Recognition of a GYD domain helix by a nanobody

A glycine, with no side chain to cover it, left an open patch on a lysine-rich helix of the target, a GYD domain-containing protein from Bradyrhizobium archetypum. A nanobody (VHH) was modelled against this helix. All structures and all gains or losses in binding described here came from computation, and none was checked by experiment.

Target sequence: MKYVLLGNLSPEWASKQSERIGKAKAKLDKLGIKVESIHYTQGYYDFVDIVDAPNEQAMLAFSVWYATQGLGRVQSMPAFDAESFEAAVKDATG

Starting nanobody: QVQLQESGGGLVQPGGSLRLSCAASGTNIKDSATGWYRQAPGKERELVASIFSDGETDYAESVEGRFTISRDNVKNTLYLQMNSLKPEDTAMYYCRDILKDSWGQGTQVTVSS

A model of the two together, with the target as the first chain:
Amino acid sequence: MKYVLLGNLSPEWASKQSERIGKAKAKLDKLGIKVESIHYTQGYYDFVDIVDAPNEQAMLAFSVWYATQGLGRVQSMPAFDAESFEAAVKDATG
Amino acid sequence: QVQLQESGGGLVQPGGSLRLSCAASGTNIKDSATGWYRQAPGKERELVASIFSDGETDYAESVEGRFTISRDNVKNTLYLQMNSLKPEDTAMYYCRDILKDSWGQGTQVTVSS
């Protein structure tokens, strides 16, 4: 299942790039979550990631773990391709 | 170029021990996140143990208390001490630099009577 992650980095961890990323990547691997891309953003959010998770429980566990480590906050949003969205529109308007 | 070379695999009886080594070049493991992964036949590759730049370690639940990850920063070498080995530990074991996303070629561990 594909997810978009929107995150904010804690002030304590913002400058500790290698340490923060290493721990996060290892946790994602432990949860079976595969990273497609990582982008750092200018604005309200500090990063946007595209990931593939085995299920919603794994994604929840990552979000909770991220906060418990004081790394920051992560919102996770299920992501749908254009075909899935078009099918949902058809079902809604049919 | 990051190069990772595993060694120390082999055939061992249940209850036995093995020590895996991973010699690294092109990266300083003391400044990275590194780990051991394993892949059993017909299964996905899984994280077994990791060690971070600050020296913290983490383990898969299935190996906690039996396996120990460590490193020698002078030799730039990662280790996995595997004790109390079980048949379910049979797998190809891989060393990885998690930050650089680099993998070794793997070393086979077979636990059988």

Residues are numbered sequentially along each chain, without an antibody numbering scheme. The glycine, target G22, lay against binder A33 in CDR1, F52 in CDR2 and L99 in CDR3. Binder Y37 and R96 engaged target D29, while binder L47 and I98 added nonpolar contacts along the helix. In CDR2, D54 and E56 formed salt bridges with target K23, and D58 with target K30. Each mutant was made from the best design up to that point, called the parent, and compared with it.

1. A33S/L99R was predicted to weaken binding. Binder S33 rested on target G22 as alanine had. R99 kept the leucine's contacts with target S18 and I21 and added a hydrogen bond to S18 and a backbone hydrogen bond to K25, but left G22. Binder E44 also gained a salt bridge to target K34. The new bonds may not have repaid the cost of taking polar groups out of water. The starting design remained the parent.

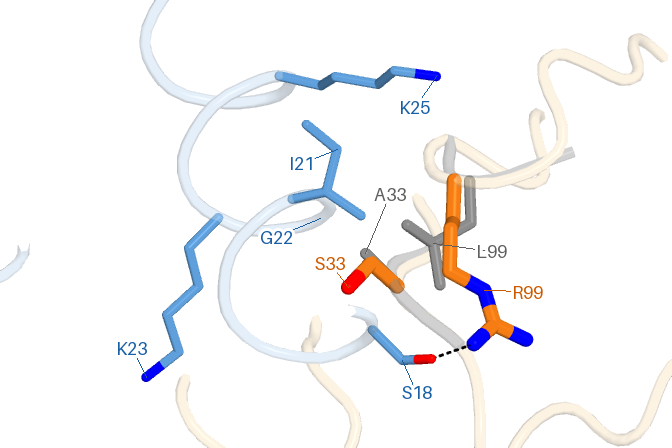
A33S/L99R beside target S18, I21, G22, K23 and K25, with old side chains in gray, new ones in orange and target residues in blue. Only one of the repeated predictions is pictured each time, with dashes for its possible hydrogen bonds; some don't hold up in repeat predictions, and the text doesn't count them.

2. The S53H/L99N mutant was predicted to bind more tightly. In CDR2, S53 had only grazed target E19, whereas H53 lay against S18 and E19 and hydrogen-bonded to S18. Binder N99 exchanged the leucine's nonpolar contacts for hydrogen bonds to the side chain and backbone of target S18, plus a backbone bond to K25. Binder D31 gained a backbone bond to S18 and E44 paired with target K34, while F52 left G22 and D54 lost K23. Polar partners for the serine plausibly explained the gain, although neither substitution was tested alone. Both were carried forward.

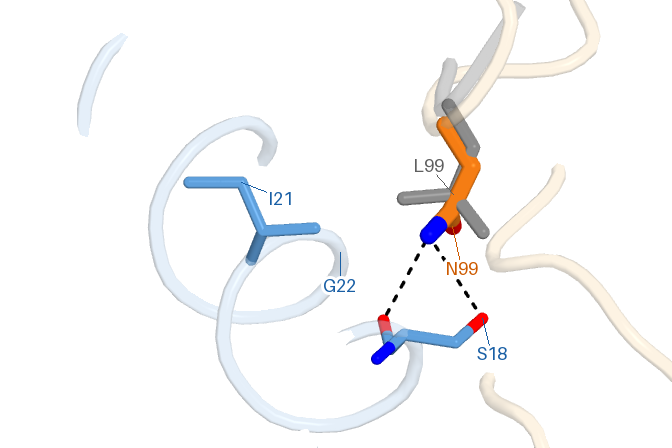
L99N with target S18, I21 and G22.

3. F52Y/R96D was predicted to be severely deleterious. In the parent, binder F52 covered target K23 and A26, and R96 in CDR3 paired with target D29. The mutant could not be placed reliably on the target. An aspartate facing D29 would be expected to turn attraction into repulsion, though the tyrosine hydroxyl may also have contributed. The parent was kept.

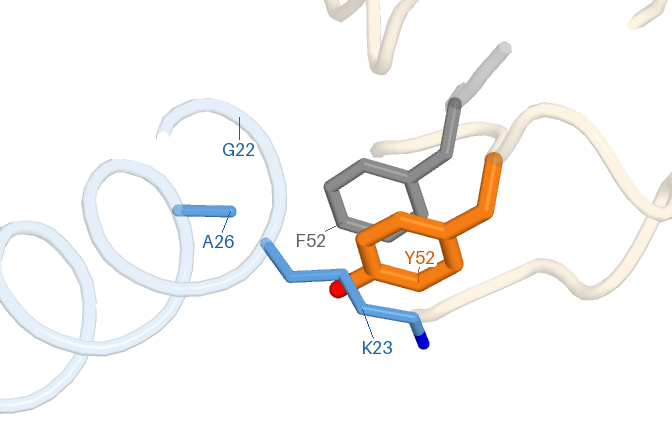
F52Y with target G22, K23 and A26.

4. K30R/N99I was predicted to diminish binding. The binder's own position 30, in CDR1, made no lasting contact as either lysine or arginine. I99 rested on target S18 and G22 without the asparagine's hydrogen bonds, and binder D31 and H53 also lost their bonds to S18. The return of the salt bridge from binder D54 to target K23 apparently did not compensate, and neither substitution was retained.

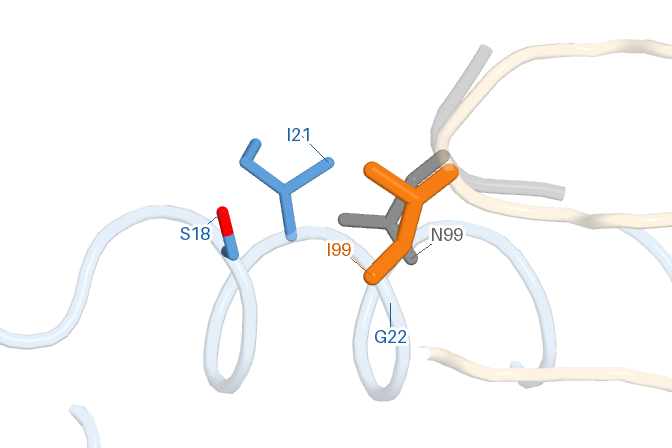
N99I beside target S18, I21 and G22.

5. Y59R/R96K was predicted to strengthen binding. Both positions kept their roles: R59 in CDR2 made a backbone hydrogen bond to target K30, and K96 preserved the salt bridge to target D29. The differences lay elsewhere, as binder D101 paired with target K25, I98 reached target A26, and L47 shifted from A26 to K30. The smaller charged group of lysine may have let CDR3 settle differently, but the effects of the two substitutions could not be separated. This mutant became the parent.

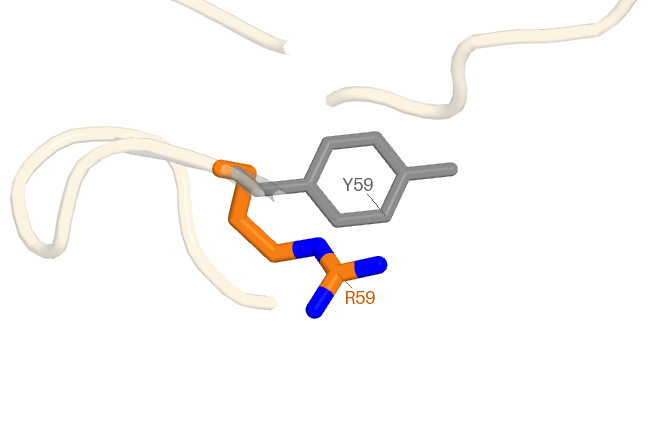
Y59R, with no target residue near enough to be drawn.

6. The H53D/D101W mutant was predicted to bind more weakly. Binder D53 touched target E19 but no longer held S18. In CDR3, W101 spread over target K25, V35 and I38 at the price of the salt bridge to K25. Binder D54 regained target K23 while approaching the like charge of E19. Lost polar bonds and a crowding of acids probably outweighed the added nonpolar contact, and the parent stood.

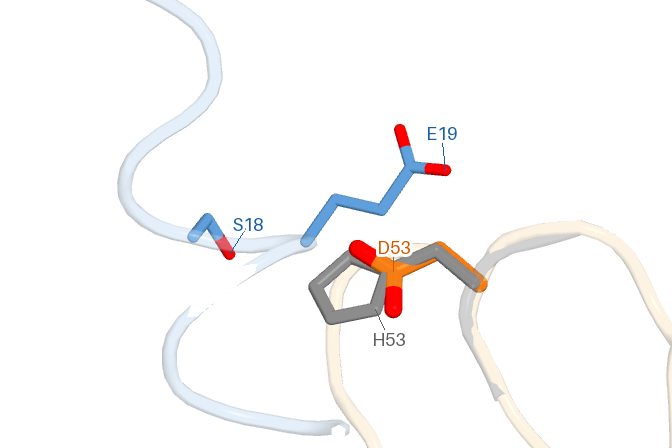
H53D with target S18 and E19.

7. H53S/N99V was predicted to be deleterious. Binder S53 only brushed target E19, and V99 leaned on target I21 while keeping the backbone bond to K25. Neither hydrogen-bonded to target S18, a likely reason for the decline. Binder F52 returned to target G22, and D54 paired with K23 but lay close to E19. The mutant was discarded.

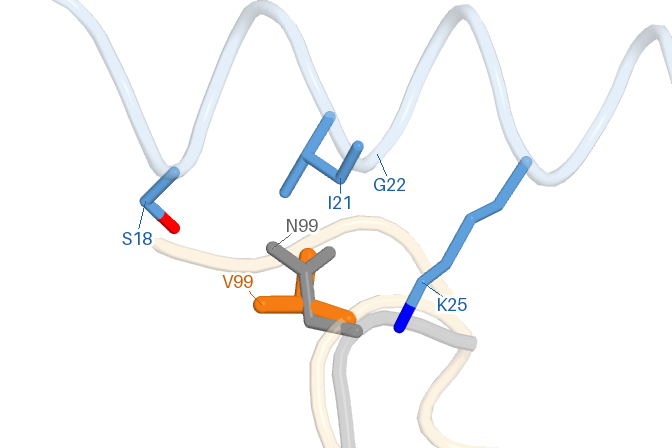
N99V among target S18, I21, G22 and K25.

8. D31R/S50L was predicted to weaken binding greatly. Binder R31 kept the backbone bond to target S18. In CDR2, S50 had made no stable contact, whereas L50 reached target A26. Binder D58 gained packing against target K30, but Y37 lost its packing on D29, E44 its bridge to K34, and H53 a hydrogen bond to S18. Such scattered losses suggested that the bulkier leucine had shifted the binder, although the charge reversal at position 31 could also have mattered. The parent was unchanged.

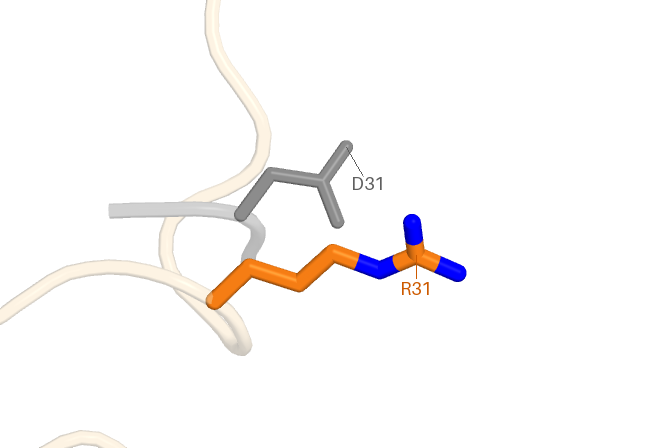
D31R, with no target residue within drawing distance.

9. The F52Y/D101E mutant was predicted to bind far more weakly, although both substitutions were conservative. No dependable model of the complex emerged, so contacts could not explain the loss. The parent's F52 had lain on target K23 and A26, where an added hydroxyl might fit poorly, and a longer acid at position 101 might pair less well with target K25. Mutant 3 shared F52Y, which cast suspicion on the tyrosine without isolating it. Neither substitution was kept.

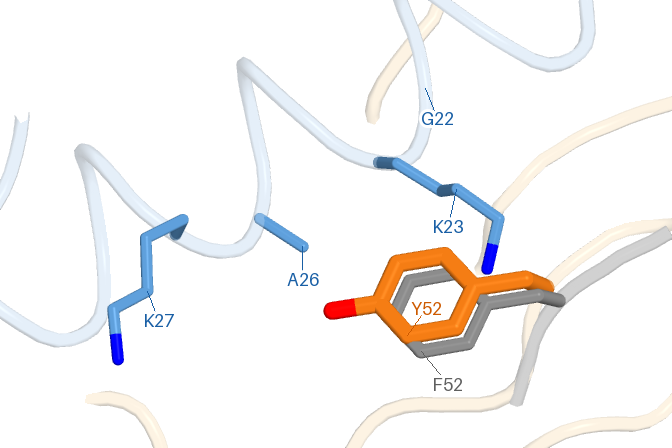
F52Y laid onto the parent's pose, with target G22, K23, A26 and K27.

10. D31T/D58Y was predicted to diminish binding sharply. Binder D31 had made a backbone bond to target S18, and D58 a salt bridge to target K30, but the mutant's position on the target was too uncertain to assign contacts. Removing two acids from a binder facing a lysine-rich helix was a plausible cause, particularly as tyrosine could not replace the ion pair. The parent was retained.

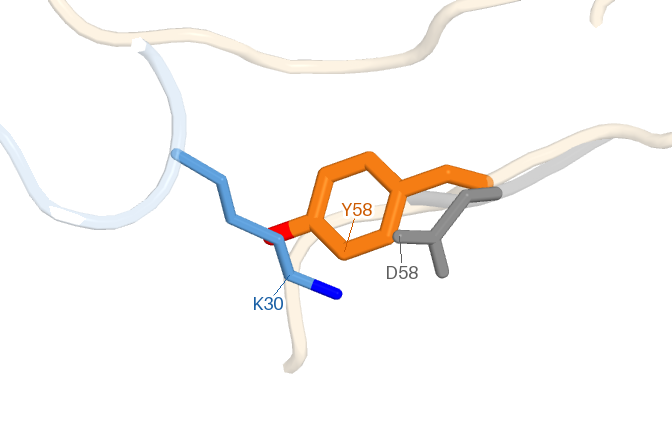
D58Y superimposed on the parent's pose, beside target K30.

11. F52L/H53S was predicted to be roughly neutral. Binder L52 kept contact with target K23 but not A26, and S53 gave up the histidine's bonds to target S18, only skimming E19. Binder D31 also lost S18, while D58 gained packing against target K30. The contacts did not explain why these losses cost so little. Either the histidine was dispensable while N99 remained, or the leucine compensated. With no clear gain, the parent stayed.

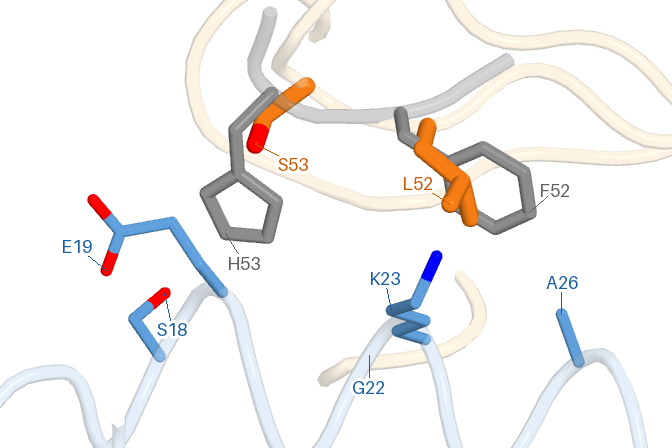
F52L/H53S with target S18, E19, G22, K23 and A26.

12. S50R/D101R was predicted to be strongly deleterious. In the parent, binder S50 had no persistent partner and D101 paired with target K25. The mutant yielded no trustworthy binding geometry. R101 would have set a positive charge against that lysine, and R50 would have added bulk and charge close to the helix, so either could have been responsible. Both were dropped.

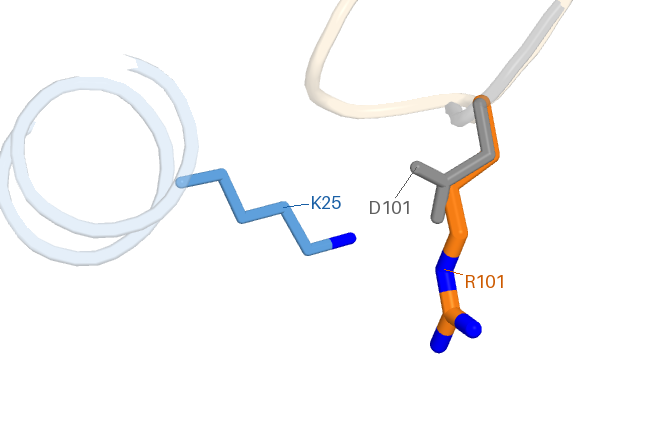
D101R laid onto the parent's pose, beside target K25.

13. H53S/N99I was predicted to weaken binding. Binder I99 covered target S18, I21 and G22, much as the original leucine had, and kept the backbone bond to K25, while S53 scarcely reached E19. The hydrogen bonds from binder positions 31, 53 and 99 to S18 all disappeared, and F52 and D54 rearranged as in mutant 7. Since H53S had been tolerated in mutant 11, loss of the asparagine seemed the likelier cause. The parent was kept.

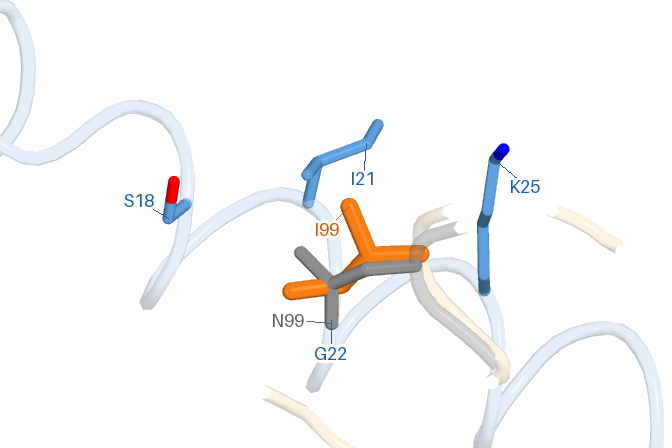
N99I among target S18, I21, G22 and K25.

14. The I98M/N99S mutant was predicted to bind much more weakly. Binder S99 still hydrogen-bonded to the side chain and backbone of target S18 but lost the backbone bond to K25. Its neighbor M98 kept target A26 and likewise left K25. Binder H53 lost packing and a hydrogen bond at S18, and L47 lost target K30. Bonding to S18 from position 99 thus appeared insufficient when the surrounding contacts loosened. The mutant was set aside.

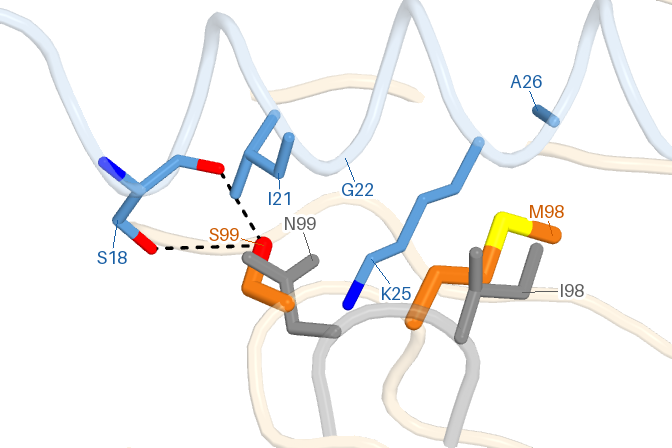
I98M/N99S with target S18, I21, G22, K25 and A26.

15. N99H/D101G was predicted to diminish binding severely. These CDR3 positions had held target S18 and K25, and after substitution the complex could not be modelled with confidence. Glycine could form no salt bridge and may have made the loop more flexible, while histidine may have been too large to reproduce the asparagine's bonds. The parent stood.

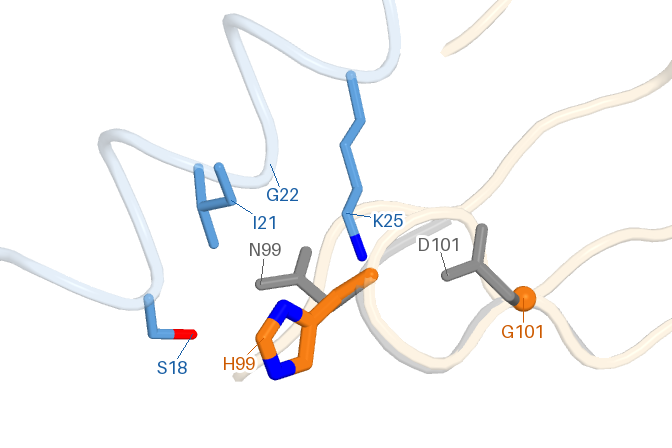
N99H/D101G overlaid on the parent's pose, with target S18, I21, G22 and K25.

16. H53K/R59Q was predicted to be deleterious. Binder K53 lost the histidine's contacts with target S18 and E19, forming no salt bridge despite the nearby acid. Q59 only grazed target K30, without the earlier backbone bond, and binder D54 again lay near E19 while pairing with K23. CDR2 seemed to have loosened at both substituted positions, and neither change was carried forward.

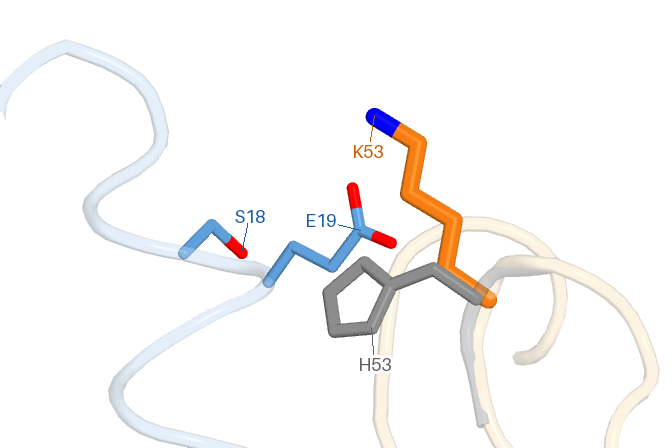
H53K beside target S18 and E19.

17. D31L/N99P was predicted to weaken binding greatly. Binder L31 kept only a glancing contact with target S18 in place of the backbone bond. P99 sat on target G22 and retained the backbone bond to K25, but had no donor to offer S18. Binder H53 also lost packing and a hydrogen bond there. New contacts from binder D54 to target K23 and from I98 to G22 apparently fell well short of compensating, and the parent was retained.

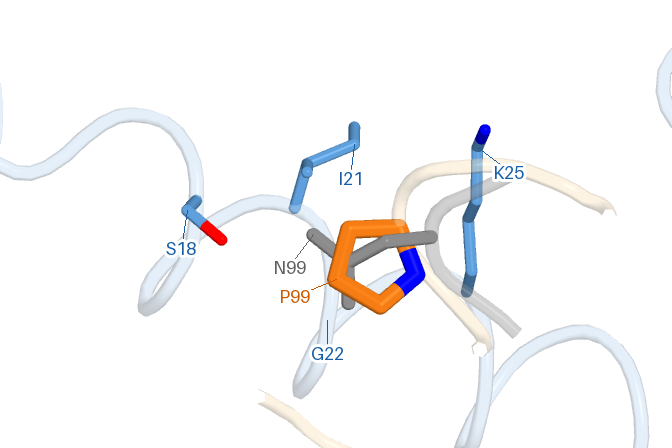
N99P with target S18, I21, G22 and K25.

The best design overall was mutant 5, which carried S53H/Y59R/R96K/L99N relative to the start. It was predicted to bind far more tightly than the starting nanobody, and its interface was modelled with confidence.

Final nanobody: QVQLQESGGGLVQPGGSLRLSCAASGTNIKDSATGWYRQAPGKERELVASIFHDGETDRAESVEGRFTISRDNVKNTLYLQMNSLKPEDTAMYYCKDINKDSWGQGTQVTVSS

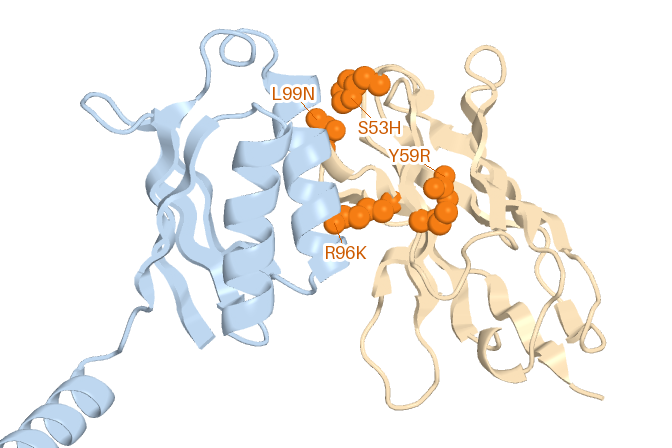
The final complex, with the target in pale blue, the binder in pale orange and side chains that differ from the start as orange spheres.

The predictions favored a binder that met target S18 with hydrogen bonds, supplied by N99, H53 and a backbone interaction of D31. Asparagine at position 99 had the most consistent support: every mutant that replaced it fared worse, though always with a second substitution. The need for histidine at position 53 was less certain. Along the rest of the site, the favored design matched charges, setting binder D101 against target K25, K96 against D29, D58 against K30 and E44 against K34. Binder Y37 added a hydrogen bond to D29, and R59 a backbone bond to K30. Nonpolar binder residues A33, F52, I98 and L47 covered target G22, A26 and the neighboring lysines.

The predictions disfavored mutants that replaced the binder's acids at positions 58 or 101, enlarged S50, or placed tyrosine at 52 or an acid at 96, although none of these changes was tested alone. The salt bridge from binder D54 to target K23 was no guide to improvement, since it returned only in mutants predicted to bind more weakly. On this helix, the models preferred polar partners at S18 and intact pairing with K25, D29 and K30 to extra hydrophobic contact gained at their expense.